A protein surface that mixes tryptophan, tyrosine and methionine with arginine and lysine poses a double problem: a partner must cover the greasy side chains while leaving the charged ones paired or exposed to water. The site considered here, on a GRAM domain-containing protein from Bacteroidota, is such a surface, built mostly from loops. The binder is a nanobody. Every structure and outcome below is computed by structure prediction, and no binding has been measured.

Target: MENYLVKKKGANFFGFERIDAQGKHHYNPYSLKSNGELYLTENGVTFIQWGFTKGIDIPFDAITRIDIRAWHNMKMKWPGNVLRLYFKEGDETKIFGVKVGGKLSVVGGWKDEAYVWKKQIEAKIAKLNG

Starting nanobody: QVQLVESGGGLVQAGGSLRLSCAASGSTSSIELNGWYRQAPGKERELVAAISVGDGDTYYADSVKGRFTISRDNAKNTVYLQMNSLKPEDTAVYYCAAGTRDSDYPYWGQGTQVTVSS

Backbone model:
Amino acid sequence: MENYLVKKKGANFFGFERIDAQGKHHYNPYSLKSNGELYLTENGVTFIQWGFTKGIDIPFDAITRIDIRAWHNMKMKWPGNVLRLYFKEGDETKIFGVKVGGKLSVVGGWKDEAYVWKKQIEAKIAKLNG
Amino acid sequence: QVQLVESGGGLVQAGGSLRLSCAASGSTSSIELNGWYRQAPGKERELVAAISVGDGDTYYADSVKGRFTISRDNAKNTVYLQMNSLKPEDTAVYYCAAGTRDSDYPYWGQGTQVTVSS
């Protein structure tokens, strides 16, 4: 992956939840965790599993909501901090769940990078709507 | 900001039934997901059943399907696990869990012991 603004090596992807055209929510609690790299690009968010050259691409203009939870696909994730991207795909909405992790801040506290990524993605979406 | 208190555990013979309860207090309107986990000695904590607060959808581990039922009383902020046809391999400490809109950390109860004698 060459054309990116921000990269996180060592991200964990927890599969998709799905909201169908009738609004019914579908969960996949047995979805396998995938380890890989998360990219912020000019056009969206990309996840590429380690050892692969293609991955999941979520354009900013498809994203409808972003939240952070301690769970995904009906399973608790601890220490938590799952970044969740809601995006349109056809007449359905999918929810991409990824653990970005954290790092020690300059002021001596643990800082979860999920909140940094959420802000950056929101800023990109705001530019598209403005 | 959410506290979870389990009750209803105990000793029961194989084939018997128990009903676990988990009462939530504090910021309970933020709860989006409840779950029951269990941990047997020497084993990792595993998901047994989960219920989504918003849509009421449920999930069950294969080992308990058809025998256990999770339910939630939204007015009482209480989640239940009805355990029927109990087997010795169901022996474990059972933990209630909550995922909330407002926290990036799951909440856990203190656990309740279930012991199924053969």

Numbering runs sequentially along each chain, without an antibody scheme. At the start, the binder's CDR1 lies against target R69, W71, M74 and M76, its CDR2 reaches target K24, Y27, P29 and Y30, and its CDR3 meets target A70, W78 and N81. Each mutant is built from, and compared with, the best design so far, called the reference.

The first mutant carries S52I, D57S and R101K. In CDR2, S52 hydrogen-bonds to target Y27 and D57 forms a salt bridge with target K24; R101 in CDR3 grazes target R69. This binder is a stronger predicted hit and becomes the reference. Both polar links go, but I52 packs against target Y27, W71 and M74, and binder E32 and K65 gain hydrogen bonds to target W71 and Y30. Covering the hydrophobic cluster plausibly outweighs the lost links, though no mutation is tested alone.

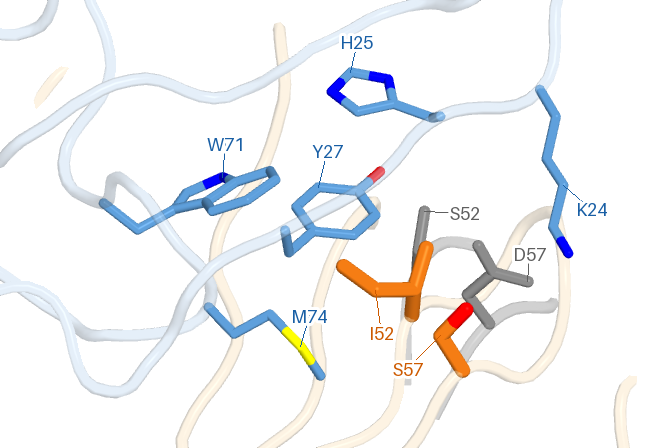
S52I and D57S near target K24, Y27, W71 and M74, with old side chains gray, new ones orange and target residues blue. The close-ups each come from a single predicted structure, whose polar contacts are dashed; the discussion ignores those that don't recur across predictions.

Next come E32I, I52K and D104S. E32 forms a salt bridge with target R69 and a hydrogen bond to W71, I52 covers the hydrophobic cluster, and D104 hydrogen-bonds to target N81 and Y115. The predicted verdict is strongly unfavorable, and no reliable binding mode emerges. Removing two carboxylates from their partners while placing a charge against aromatic rings offers several possible causes.

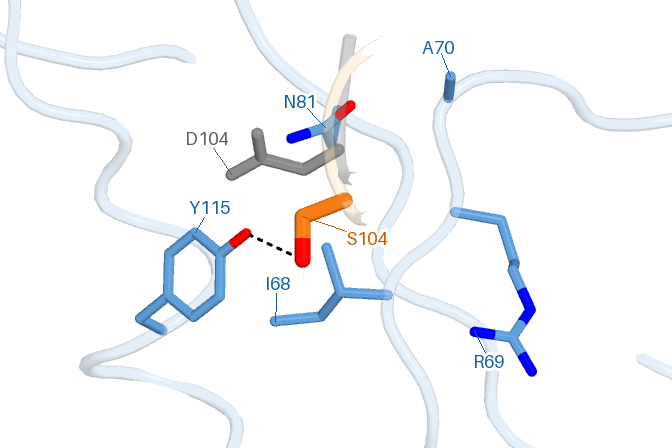
D104S beside target R69, N81 and Y115.

Y59K, Y105N and P106G alter CDR2 and CDR3. Y59 rests on target P29, Y30, M74 and K75, Y105 skims target A70, and P106 sits against target A70, M76 and W78. Together they push predicted binding sharply downward. K59 keeps most of the tyrosine's partners and hydrogen-bonds to the target P29 backbone, but G106 makes only faint contact and binder D104 loses a hydrogen bond to target N81. Without proline's ring, CDR3 may be both looser and less well packed.

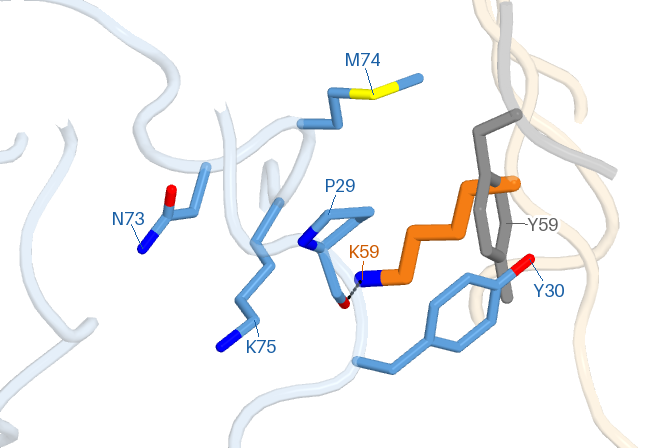
Y59K near target P29, Y30, M74 and K75.

Another mutant combines T58V, Y59T and T100G. Unlike the well-packed Y59, T58 only brushes target M74, and T100 only brushes target R69 and W71. The result is a stronger predicted hit, and all three mutations pass into the reference. T59 retains just target P29 and M74, yet CDR3 gains: K101 packs on target R69, while D104 adds a backbone-to-backbone hydrogen bond with target N81 and contact with K111. Glycine may let the loop settle closer, although its share cannot be separated.

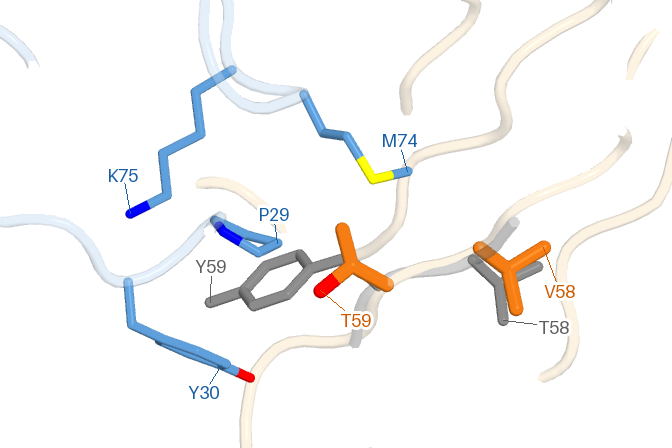
Y59T and T58V near target P29, Y30, M74 and K75.

G99M, G100F and Y105W all enlarge CDR3 residues. The glycines lie lightly against target W71, with M76 beside G99 and R69 beside G100, while Y105 skims target A70, P79 and G80. The computed verdict is strongly unfavorable, with no dependable placement of the binder. Light contact need not mean spare room, and the added bulk may distort the loop.

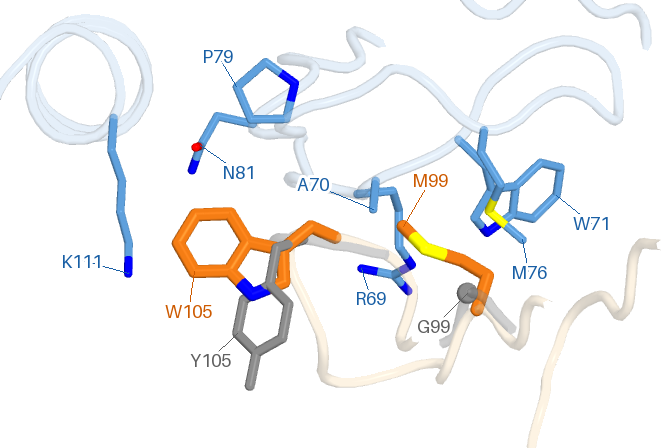
Y105W and G99M overlaid on the reference pose, near target A70, W71, M76 and P79.

S57G, A98I and Y105K replace a serine that now rests on target Y27 and two residues at the margins of target M76 and A70. They drive predicted binding steeply down. G57 leaves Y27, and although the binder's G100 backbone gains a hydrogen bond to target W71, E32 loses its own, along with its packing on target R69. Binder L33 also loses target M76. These losses in unmutated CDR1 suggest that the loops shift together.

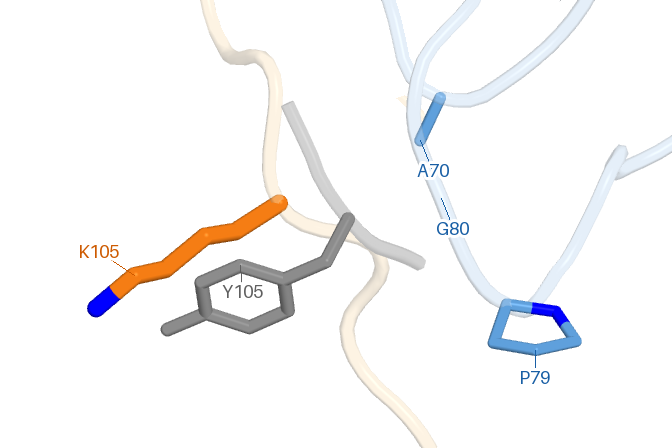
Y105K beside target A70, P79 and G80.

With E32V, D55A and G100A, the residues replaced are the glutamate paired with target R69, an aspartate grazing target H25 and Y27, and the glycine near R69 and W71. This binder is a much weaker predicted hit and finds no convincing pose. Valine, like isoleucine earlier, can supply neither the salt bridge nor the hydrogen bond, a plausible cause shared by both mutants.

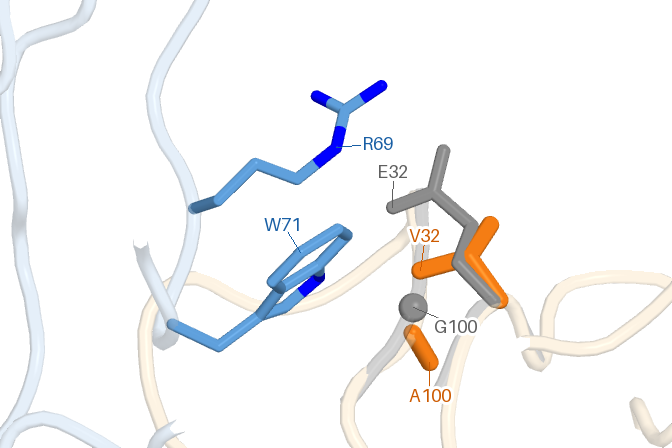
E32V and G100A overlaid on the reference pose, beside target R69 and W71.

L33A, D55E and T59S follow. L33 nestles among target W71, M74 and M76, D55 is peripheral, and T59 touches target P29 and M74. The predicted verdict is heavily unfavorable, and the docking is uncertain. Alanine and serine both remove nonpolar surface next to M74, which probably matters more than lengthening an acid at the rim.

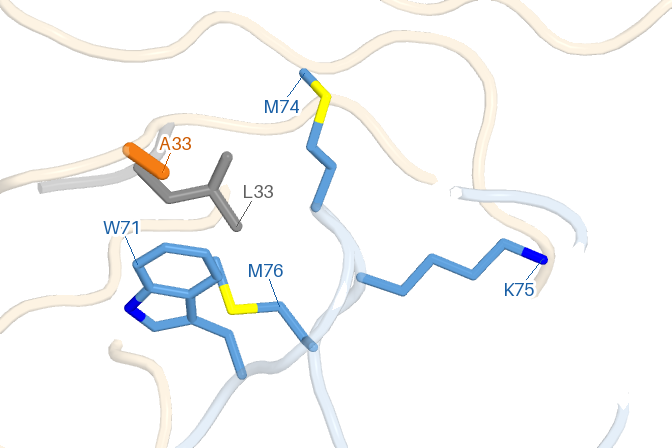
L33A overlaid on the reference pose, among target W71, M74, K75 and M76.

L33F, I52T and P106T change three hydrophobic contacts: L33 and I52 share target W71 and M74, while P106 meets target A70, M76 and W78. Predicted binding falls sharply, leaving no trustworthy complex. Phenylalanine may be too large for its place, and each threonine brings a hydroxyl to a largely nonpolar surface.

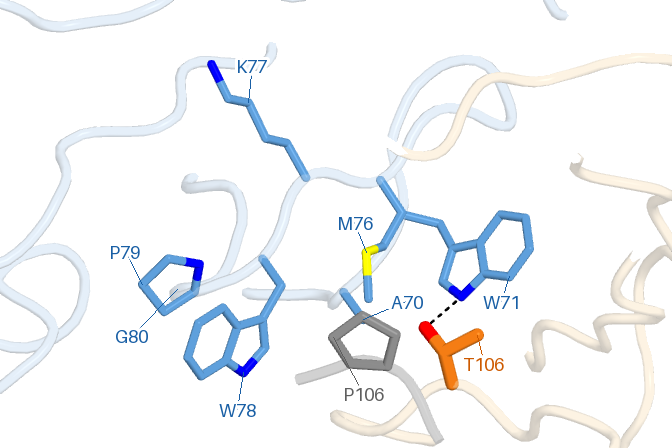
P106T near target A70, M76 and W78.

The mutant with L33S, I52A and Y105E again changes the pair on target W71 and M74, plus the tyrosine skirting target P79. It is a far weaker predicted hit, without a well-defined pose. Shortening both aliphatic side chains would leave much of the hydrophobic cluster uncovered.

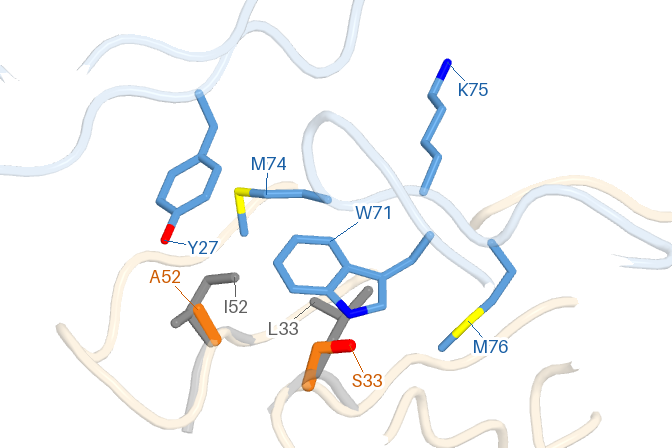
L33S and I52A overlaid on the reference pose, near target Y27, W71, M74 and M76.

L33A, I52L and K101R involve the same pair and the lysine lying along target R69. The computed verdict is again strongly unfavorable, and the binder cannot be placed with assurance. Two mutations are chemically conservative, so suspicion falls on the recurring L33A, without clearing the others.

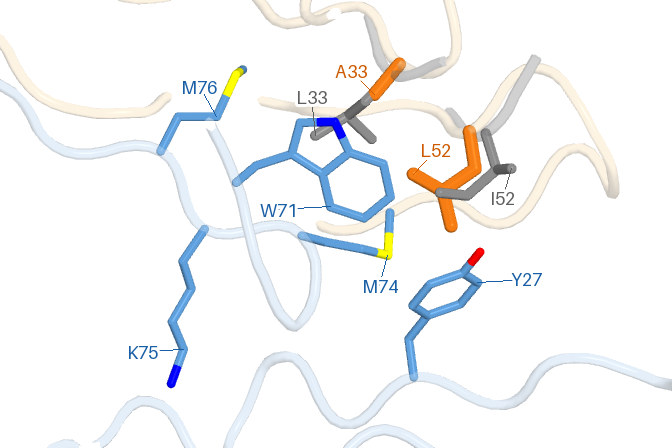
I52L and L33A near target Y27, W71, M74 and M76.

L33P, G99A and D104L replace the leucine and glycine beside target W71 and M76, and the aspartate bonded to target N81 and Y115. They push predicted binding far down, with no credible arrangement found. Proline may bend CDR1 out of shape, and leucine has no side-chain oxygen to accept hydrogen bonds.

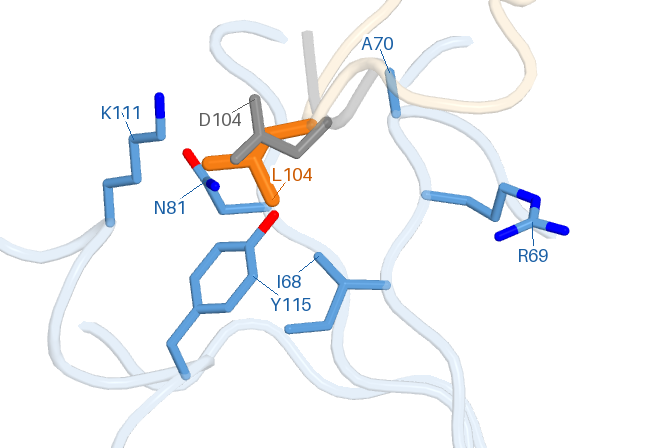
D104L overlaid on the reference pose, near target N81, K111 and Y115.

In L33Y, T59R and Y105I, the first two original residues pack on target M74 and the third lies at the edge of target A70. The mutant is a much weaker predicted hit, and its pose is unresolved. Tyrosine, like phenylalanine, may overfill position 33, while arginine, like lysine at position 59, brings positive charge toward target K75.

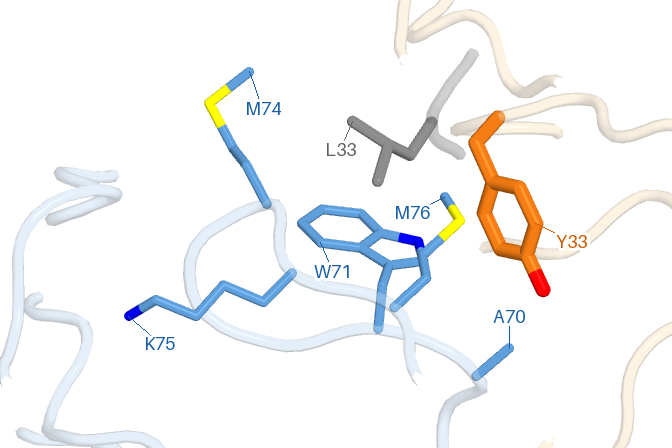
L33Y among target W71, M74 and M76.

V58T, K101R and S103Y restore two starting residues and enlarge a third. V58 brushes target M74, K101 packs on target R69, and S103 grazes target I68, R69 and A70. The predicted verdict is unfavorable, though less severely so. R101 still packs on R69, T58 and Y103 make only light contact, and binder D104 loses target K111. These small differences do not clearly explain the decline.

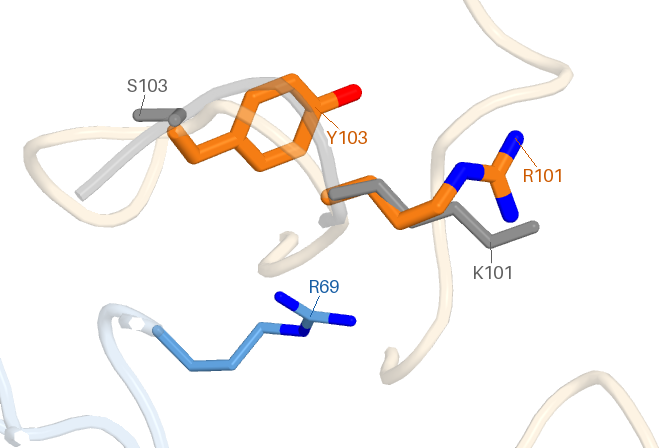
K101R and S103Y beside target R69.

I52L, G99A and G100I change the residue on target Y27, W71 and M74 and both glycines bordering W71. They send predicted binding sharply downward. L52 keeps the same partners and A99 packs on target W71 and M76, but I100 makes no lasting contact. The CDR3 contacts that arrived with G100 all disappear, suggesting that the loop sits best with glycines here, although threonine at 100 is workable in the earlier references.

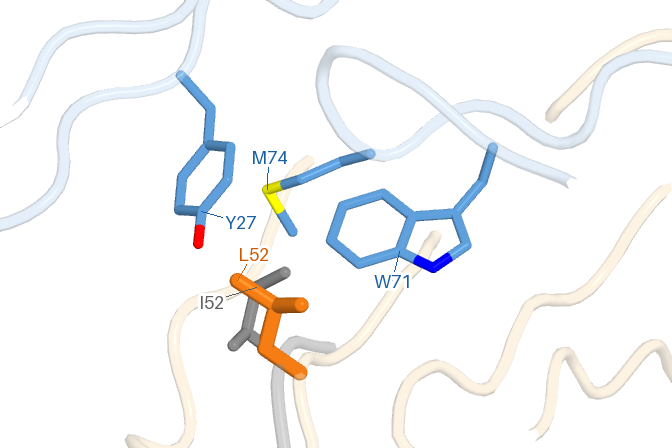
I52L against target Y27, W71 and M74.

L33I, D104E and Y105H alter the leucine among target W71, M74 and M76, the aspartate on target N81, K111 and Y115, and the tyrosine near target A70. This binder is a comparable predicted hit, and the reference stands. I33 keeps all three partners, E104 retains only a backbone hydrogen bond to N81, and H105 remains peripheral. Preserving aliphatic volume at 33 seems sufficient, and the side-chain bonds of D104 appear dispensable in this combination.

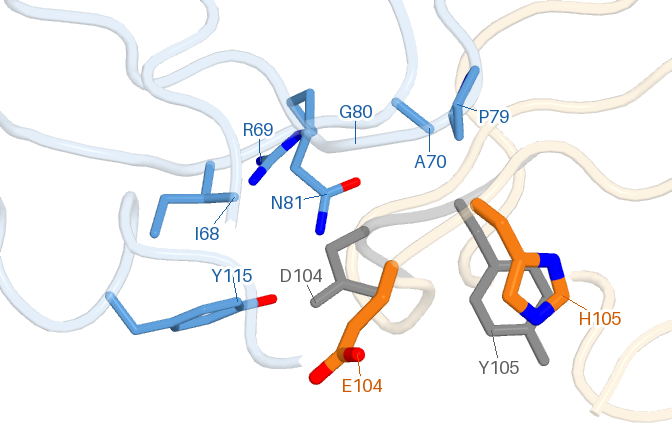
D104E and Y105H near target A70, P79, N81 and Y115.

The best design overall is therefore the fourth mutant, carrying S52I, D57S, T58V, Y59T, T100G and R101K. It is predicted to bind far better than the starting nanobody, with a confidently modelled interface.

Final nanobody: QVQLVESGGGLVQAGGSLRLSCAASGSTSSIELNGWYRQAPGKERELVAAIIVGDGSVTYADSVKGRFTISRDNAKNTVYLQMNSLKPEDTAVYYCAAGGKDSDYPYWGQGTQVTVSS

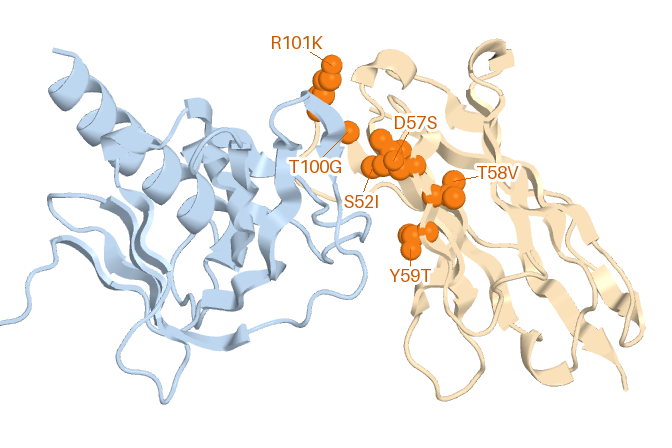
The final complex, with the target pale blue, the binder pale orange and side chains that differ from the start shown as orange spheres.

The predictions favor close-fitting aliphatic cover for target W71, M74 and M76: leucine or isoleucine at binder position 33, and isoleucine at 52, which also reaches target Y27. Binder P106 and framework Y37 complete the contact with M76, the tyrosine also bonding to its backbone. Around this core, the favored designs keep E32 paired with target R69 and W71, an acidic residue at 104 beside target N81, a compact threonine at 59, and glycines at 99 and 100.

The predictions disfavor mutants with small, aromatic or proline residues at 33, nonpolar residues at 32, positive charge at 52 or 59, added side chains at 99 and 100, or loss of P106. Because mutations always come in groups, these preferences are inferences, best supported at position 33, where the widest range of side chains is sampled.